# Substitutions in a nanobody against flagellar protein FliT

The helical face of FliT considered here poses a mixed chemical problem. Leucine, isoleucine and tyrosine side chains lie among glutamates and glutamines, so a binder has to cover a greasy surface without stranding the polar groups beside it. All structures and outcomes described here are unverified computational predictions, not measurements.

Target sequence: MSVVKELYIATQSLYEHAKKPLPKEDDARDQFIAIIDLELEYRAALIEQIERENLTAGEKKLGDELIKLNTKLNARLEVIQAEIQANLSELKVKKQTHKKYENPYDGPTTDGVFFDKRGV

Starting nanobody: QLQLVESGGGLVQAGGSLRLSCTASGSAHLMGWFRQGPGKEREFVASIGVPDGTTYYADSVKGRFTISRDNAKNTLYLQMNSLKSEDTAVYYCAALTIDSDDSLYVHWGKGTRVTVSS

Predicted structure:
């Protein structure tokens, strides 16, 4: 299977997951975030393998669709990140757990994992 | 329901090696290892894509740990070399599956304990 096709599948499934509301129950929320973390890391590794100079015409067309999908995904991930950040502010009274892995987007905005439009 | 069974944990001297295994009851989209040390939050260790074998490692384990998979046995491995006391943790196998409706689900094993002594 082509790396571009795998990246599209990973991005589409992550977007379908990220469209869902952030769960309020702690265990469900932890699972929701873990799925995002795993899929983002997989996407980052796939992106590193892409040789843009050697793409077929079909892969270039799929790449165009991937860019559009990634824009939607990044917008949704920013909303989720803001919700997590707001919840962490409230939870400081309740003692935080799993903080290191609750924000998979805590890397630099130019990190290849995100491929966002803000300066990459 | 995907089930994951880890094995291979134990007591090992610093500088030593250990190999963890995780047998899955079915296929997955992505498999990986997490760990939780005493008094610490769970942290990512390594992952491998099932269709293509693409690997990713946390910086703290790069060069020392190797993730691999035997497709015929549905078994995930973590070869841990040059172990340090900081590697002491319960190690959890994780699998990410995609259902027919493109929904993602995460599945966890019960964990296997690794203790690295000096």
């Amino acid at each position: 299977m082509s790396v571009v096709k795998e990246l599209y599948i990973a991005t589409q499934s992550l977007y379908e997951h990220a469209k869902k509301p952030l769960p309020k129950e702690d265990d469900a929320r932890d699972q929701f975030i873990a799925i995002i973390d795993l899929e983002l890391e997989y996407r980052a590794a796939l992106i590193e393998q892409i040789e843009r100079e050697n793409l077929t015409a079909g892969e270039k067309k799929l790449g165009d669709e991937l860019i559009k999908l990634n824009t939607k995904l990044n917008a949704r991930l920013e909303v989720i990140q803001a919700e997590i950040q707001a919840n962490l502010s409230e939870l400081k009274v309740k003692k935080q757990t799993h903080k290191k892995y609750e924000n998979p987007y805590d890397g630099p905005t130019t990190d290849g994992v995100f491929f966002d439009k803000r300066g990459v | 329901q995907l089930q994951l069974v880890e094995s291979g944990g134990g007591l090992v001297q610093a500088g030593g090696s250990l190999r963890l295994s995780c047998t899955a009851s079915g296929s997955a989209h992505l498999m990986g290892w997490f760990r939780q040390g005493p008094g610490k939050e769970r942290e990512f260790v390594a992952s491998i894509g099932v269709p293509d074998g693409t690997t990713y490692y946390a910086d703290s384990v790069k060069g020392r740990f190797t993730i691999s998979r035997d497709n015929a046995k549905n078994t995930l491995y973590l070869q841990m070399n040059s172990l340090k006391s900081e590697d002491t943790a319960v190690y959890y196998c994780a699998a990410l599956t995609i259902d027919s409706d493109d929904s993602l689900y995460v599945h966890w094993g019960k964990g296997t304990r690794v203790t690295v002594s000096s």

Residues are numbered sequentially along each chain, not by an antibody convention.

## Round 1: L104->T

The L104->T variant of the binder was predicted to lose affinity. The leucine had rested against target S13, I35 and E39, and with threonine the complex could not be placed reliably. A shorter, more polar side chain probably covered that patch less well.

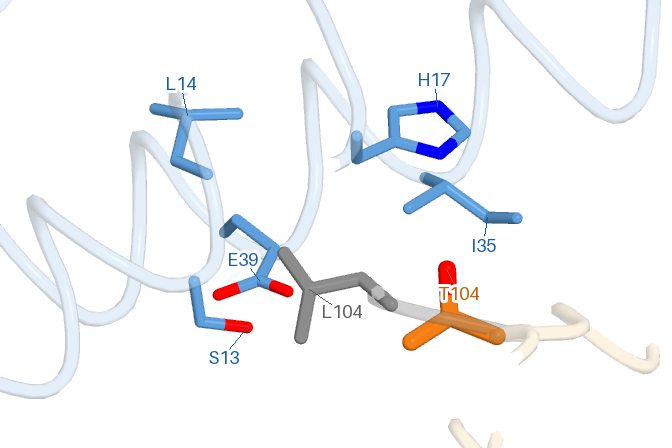
L104->T, with the old side chain gray, the new one orange, and target S13, I35 and E39 blue. Each close-up shows one of several predicted models, with close polar atoms joined by dashes; some don't hold up in repeat predictions, and the text doesn't count them.

## Round 2: Y56->E

Applied to the starting design, Y56->E disfavored predicted binding. The tyrosine had lain over target E41 and A45. No dependable binding mode emerged for the variant, but exchanging a broad ring for a carboxylate beside a target glutamate would plausibly cost packing and add repulsion.

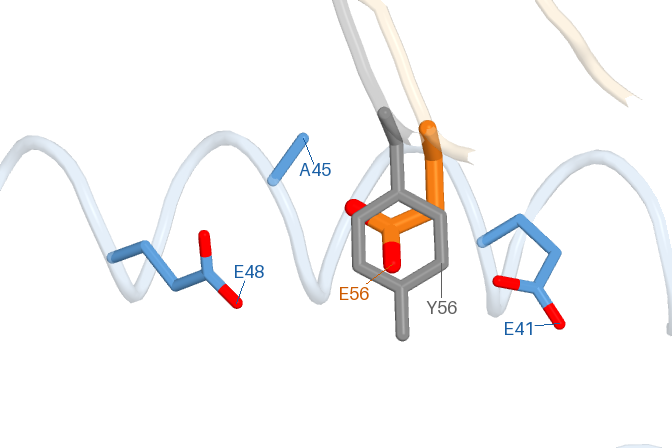
Y56->E beside target E41, A45 and E48.

## Round 3: I98->K

In terms of modelled binding, I98->K made the binder inferior to the best design so far. The isoleucine had touched target S13. Lysine might seem a natural match for an acidic face, but the variant's placement was too uncertain to show a partner for its charge or to explain the loss.

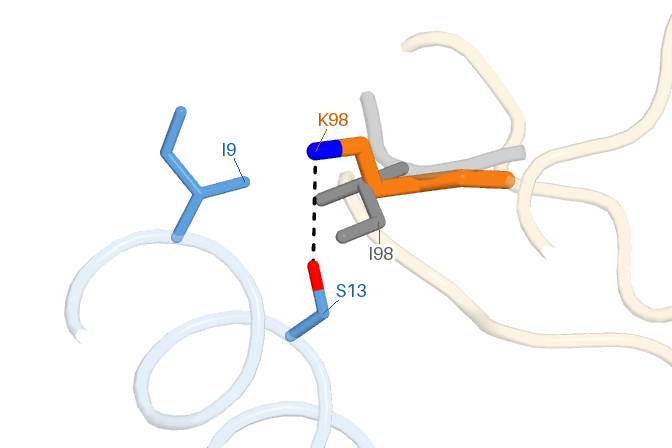
I98->K near target I9 and S13.

## Round 4: T55->V/S103->R/V106->A

Introduced together, T55->V/S103->R/V106->A produced a predicted loss in binding. Binder T55 had only grazed target A45, whereas S103 had hydrogen-bonded to target K20 and V106 had covered target Q31 and I35. The variant had no well-defined fit. Arginine near a lysine and alanine's smaller surface were both suspects, but neither was tested alone.

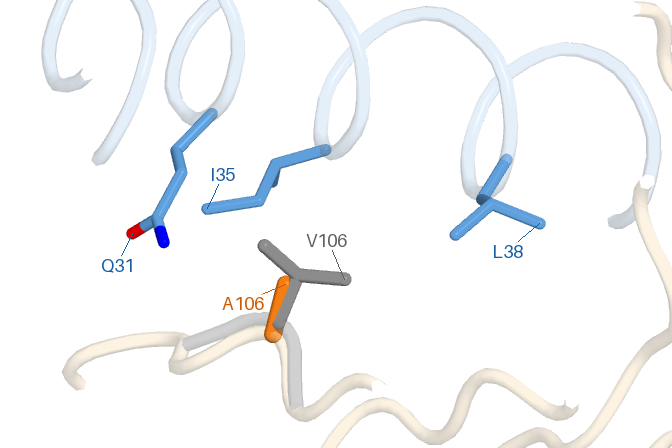
V106->A with target Q31, I35 and L38.

## Round 5: H29->N

Set against H29->N, the starting design was expected to remain the better binder. The histidine had done double duty, hydrogen-bonding to target E39 while leaning on target Y42. Asparagine can also donate a hydrogen bond but offers less packing surface, which may have mattered, although its contacts could not be assigned.

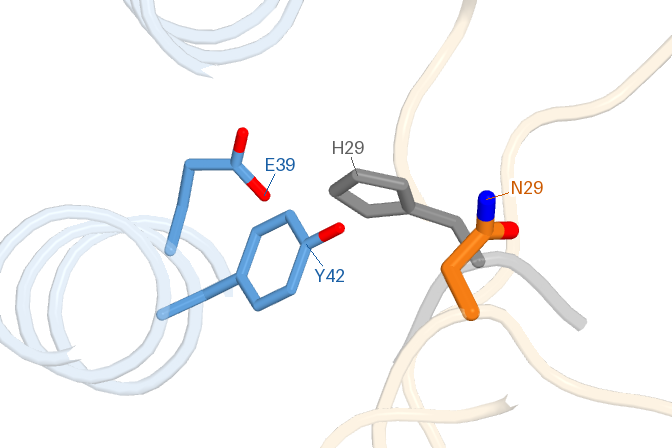
H29->N next to target E39 and Y42.

## Round 6: H29->Y/D52->G/L104->Y

The H29->Y/D52->G/L104->Y variant lost predicted affinity. It altered the binder histidine facing target E39 and Y42, removed the aspartate that hydrogen-bonded to that same Y42, and put a larger residue over target S13, I35 and E39. With no trustworthy arrangement to inspect, the blame could not be divided.

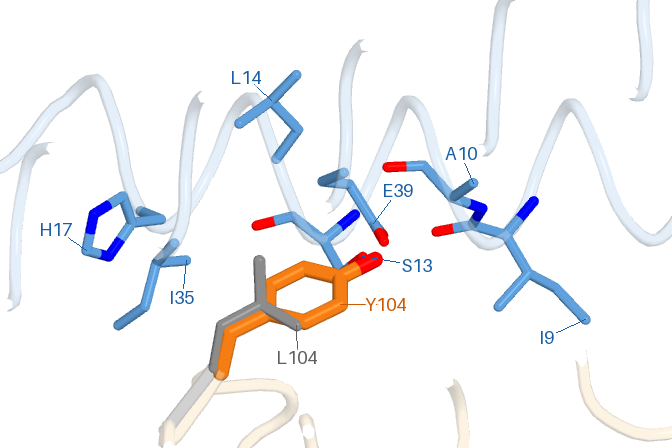
L104->Y among target A10, S13, H17, I35 and E39.

## Round 7: T54->S

Applied to the best design so far, T54->S was computed to disfavor binding. Threonine had sat against target A45 and Q49 and hydrogen-bonded to the latter. The variant's geometry was unresolved, but since serine keeps the hydroxyl, the missing methyl group was the likelier cause, through lost packing or added flexibility.

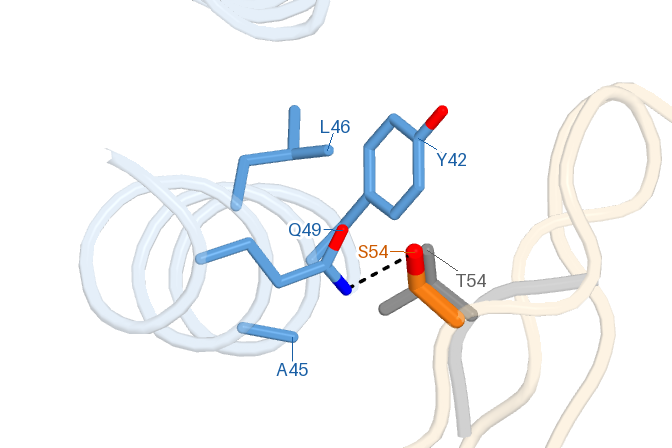
T54->S with target Y42, A45, L46 and Q49.

## Round 8: V106->K

For binding FliT, V106->K was predicted to be inferior to the starting design, which was still the best design so far. Valine had presented a compact hydrocarbon surface to target Q31 and I35. The lysine variant found no convincing orientation, perhaps because a charged group is costly to strip of water beside an isoleucine.

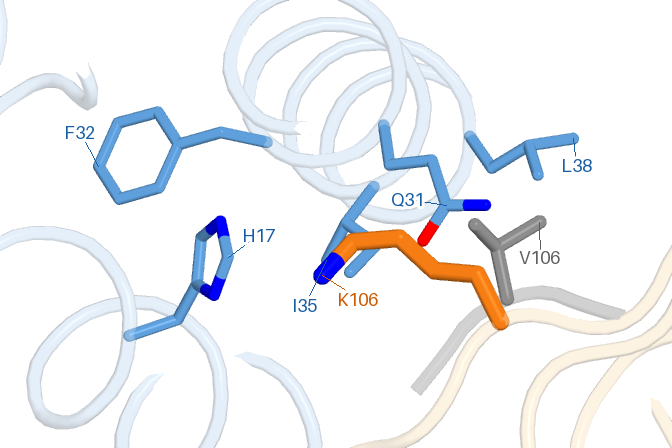
V106->K near target Q31, F32, I35 and L38.

## Round 9: L30->I

Introduced into the starting design, L30->I produced a predicted gain in binding and was carried forward. Isoleucine kept the leucine's contacts with target L38 and Y42 and also reached target E41.

The binder shifted as well. Its Y56 met target R118, while its V106 touched target A34 and made a backbone hydrogen bond to target Q31. Hydrogen bonds from binder H29 to target E39 and from binder T54 to target Q49 were lost, as was the contact of binder P51 with target E6. The benefit may therefore have come from reseating the whole interface.

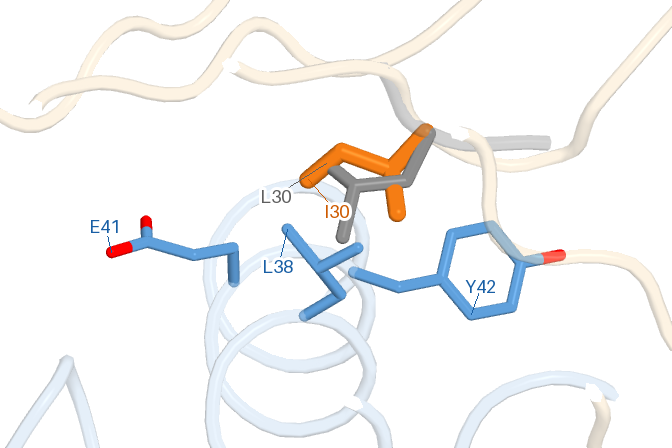
L30->I beside target L38, E41 and Y42.

## Round 10: L104->Y

Against L104->Y, the best design so far remained the better binder in the predictions. Tyrosine kept the leucine's contacts with target S13 and E39 and added A10 and Y42, but gave up I35. As the binder moved, its T54 left target A45 and its Y56 left target R118. Taken with the threonine result, this suggested that the position suited a medium-sized aliphatic side chain.

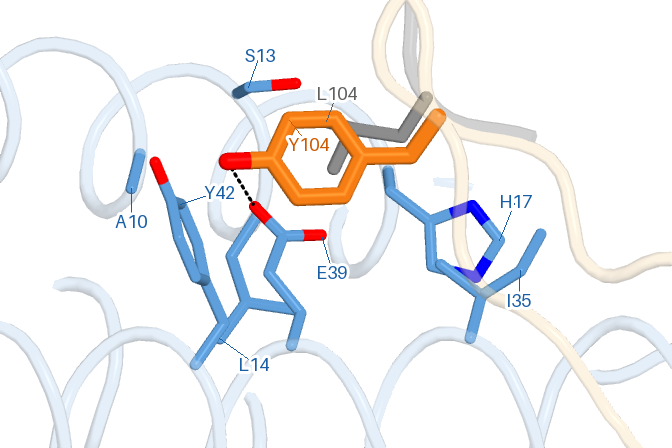
L104->Y with target A10, S13, I35, E39 and Y42.

## Round 11: I98->R

The I98->R variant gained predicted affinity and became the best design so far. By this stage the isoleucine had no persistent contact with FliT. Arginine formed salt bridges with target E6 and E39, lay along I9 and hydrogen-bonded to S13. In the accompanying shift, binder H29 regained its bond to target E39, binder Y56 traded target R118 for a hydrogen bond to the target A45 backbone, and binder V106 withdrew from target A34 and L38.

Charge alone seemed insufficient, given the lysine result. Arginine's broad guanidinium group can engage several acceptors at once, although lysine had been tried before L30->I, so the comparison was imperfect.

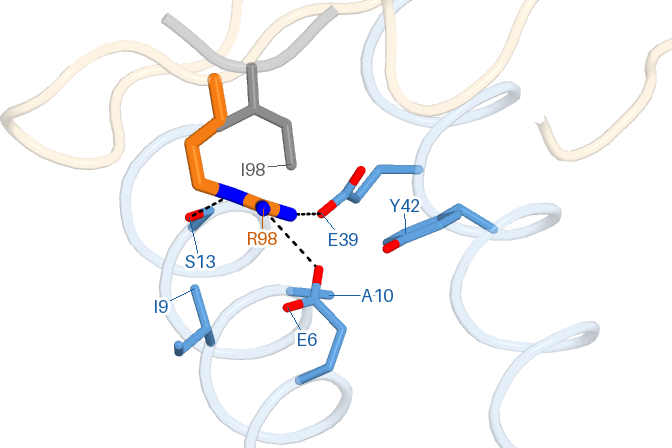
I98->R among target E6, I9, S13 and E39.

## Round 12: T54->H

Applied to the new design, T54->H favored modelled binding and was kept. Histidine preserved the threonine's contact with target A45 and added a hydrogen bond to target E48. Binder Y56 moved too, meeting target K117 while losing target A44 and its bond to the A45 backbone. Longer polar reach with packing retained probably helped, a combination that serine could not offer.

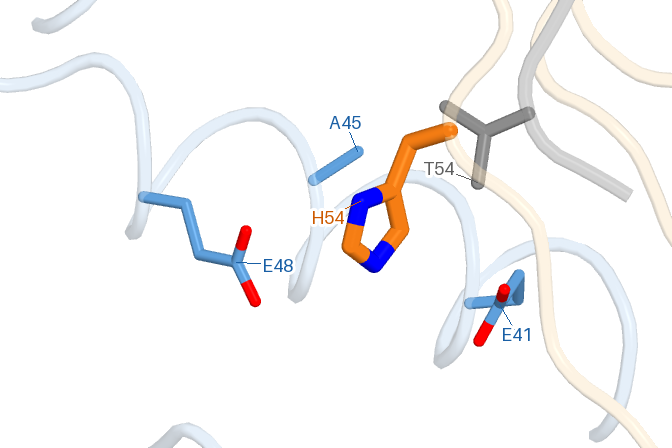
T54->H near target E41, A45 and E48.

## Round 13: V106->L

In predicted binding, V106->L left the binder about on par with the best design so far, so valine stayed. Leucine still covered target Q31 and I35, and added contact with A34 and a hydrogen bond from its own backbone to Q31. Meanwhile the binder shifted, its Y56 leaving target K117 and bonding to the backbone of target E41. The richer local contacts brought no evident net benefit.

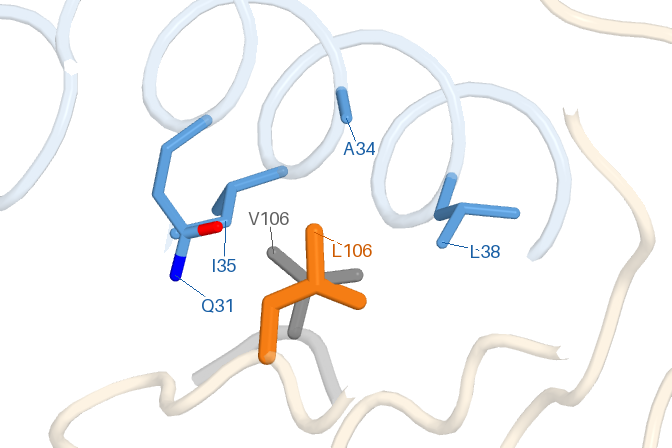
V106->L with target Q31, A34, I35 and L38.

## Round 14: R98->I/D102->M/V106->W

Introduced into the best design so far, R98->I/D102->M/V106->W produced a large predicted loss in binding, and no reliable complex. The binder gave up the arginine that bridged target E6 and E39, changed a residue whose backbone bonded to target S13, and put a bulky indole where valine had met target Q31 and I35. Undoing I98->R probably contributed, but its share was not isolated.

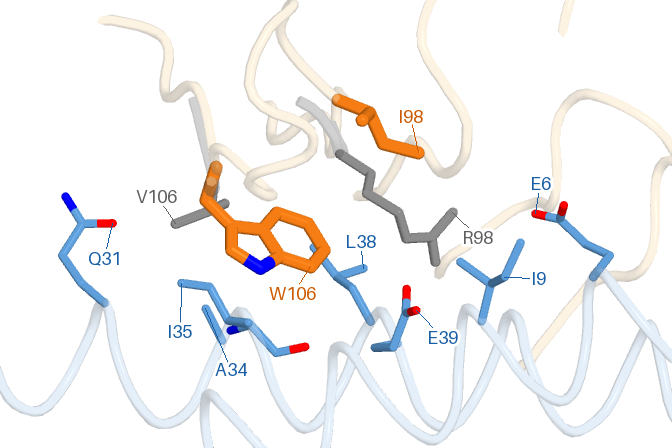
R98->I and V106->W with target E6, I9, Q31, I35 and E39.

## Round 15: H29->N/H54->S/V106->R

Compared with H29->N/H54->S/V106->R, the best design so far was expected to be the far better binder. The substitutions removed the histidines bonded to target E39 and E48 and introduced a charge at the position facing target I35. The new contacts were indeterminate, but each change resembled one that had fared poorly alone in the starting design.

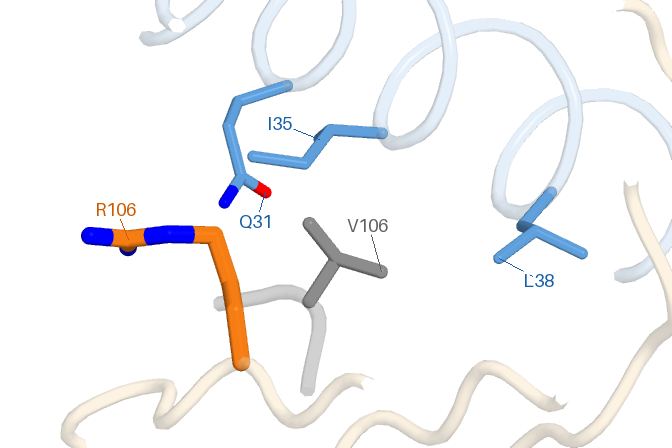
V106->R beside target Q31, I35 and L38.

## Round 16: H29->Y/T97->S/R98->Y

The H29->Y/T97->S/R98->Y variant was predicted to lose a great deal of affinity, and its position on FliT was unclear. Binder T97 had made no lasting contact, whereas binder H29 and R98 had both engaged target E39. Tyrosine cannot replace a salt bridge, so disruption around that glutamate was a reasonable guess, though T97->S might also have altered the loop.

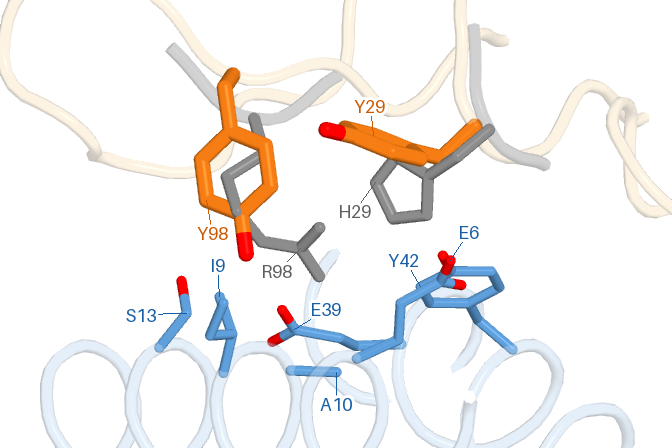
R98->Y and H29->Y with target E6, S13, E39 and Y42.

## Round 17: I30->L/G49->A/V106->L

Applied to the best design so far, I30->L/G49->A/V106->L favored predicted binding, and all three were kept. The restored binder L30 held target L38 and Y42 but released E41. The new methyl group of binder A49 met target Y42, where glycine had made no steady contact. Binder L106 spread beyond target Q31 and I35 to A34 and L38, with its backbone bonded to Q31.

The binder resettled, bringing its F44 onto target L38 and its S47 into a hydrogen bond with target E41. Its F34 and W108 left target A34, and its own E41 lost a salt bridge with target R29. Since V106->L alone had been neutral and I30->L reversed an earlier gain, G49->A was a tempting explanation, but only the combination was tested.

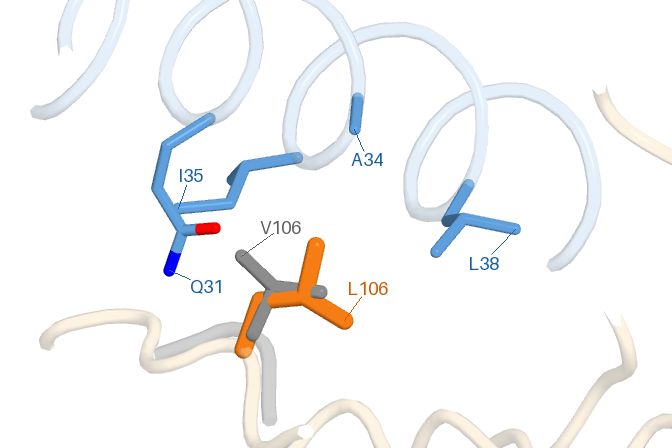
V106->L among target Q31, A34, I35 and L38.

## The design with G49->A/T54->H/I98->R/V106->L

The round 17 design was the best overall, ranking far above the start in predicted binding, with a confidently modelled interface.

Final sequence: QLQLVESGGGLVQAGGSLRLSCTASGSAHLMGWFRQGPGKEREFVASIAVPDGHTYYADSVKGRFTISRDNAKNTLYLQMNSLKSEDTAVYYCAALTRDSDDSLYLHWGKGTRVTVSS

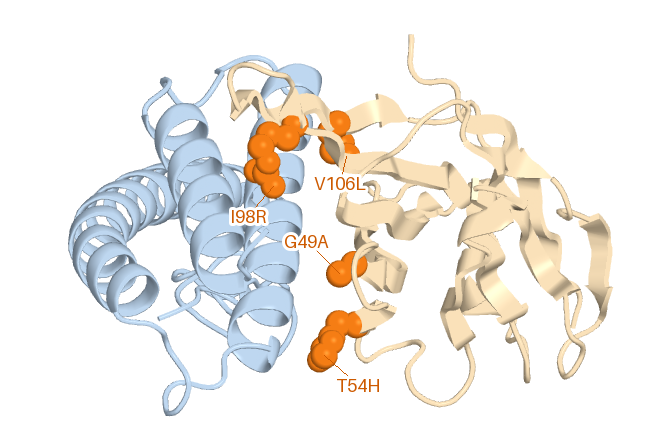
The whole final complex, with FliT pale blue, the binder pale orange, and side chains that differ from the start as orange spheres.

## What FliT asks of a binder

The predictions favored a hydrophobic center over target I35, L38 and Y42, supplied by binder L30, F34, F44, A49, P51, L96, L104 and L106. Leucine or isoleucine served at position 30, depending on context, and valine or leucine at 106. At 104, leucine was preferred to both threonine and tyrosine.

Around that center, they favored binder side chains that both pack and donate hydrogen bonds: R98 toward target E39 and S13, H29 toward target E39, H54 toward target E48, and Y56 lying over target E41 and A45.

The changes to avoid, on this computed evidence, were an acid at binder position 56, lysine at 98 or 106, asparagine at 29 and serine at 54. Although the face is acidic, positive charge appeared to help only where the side chain's shape and position let it engage particular glutamates.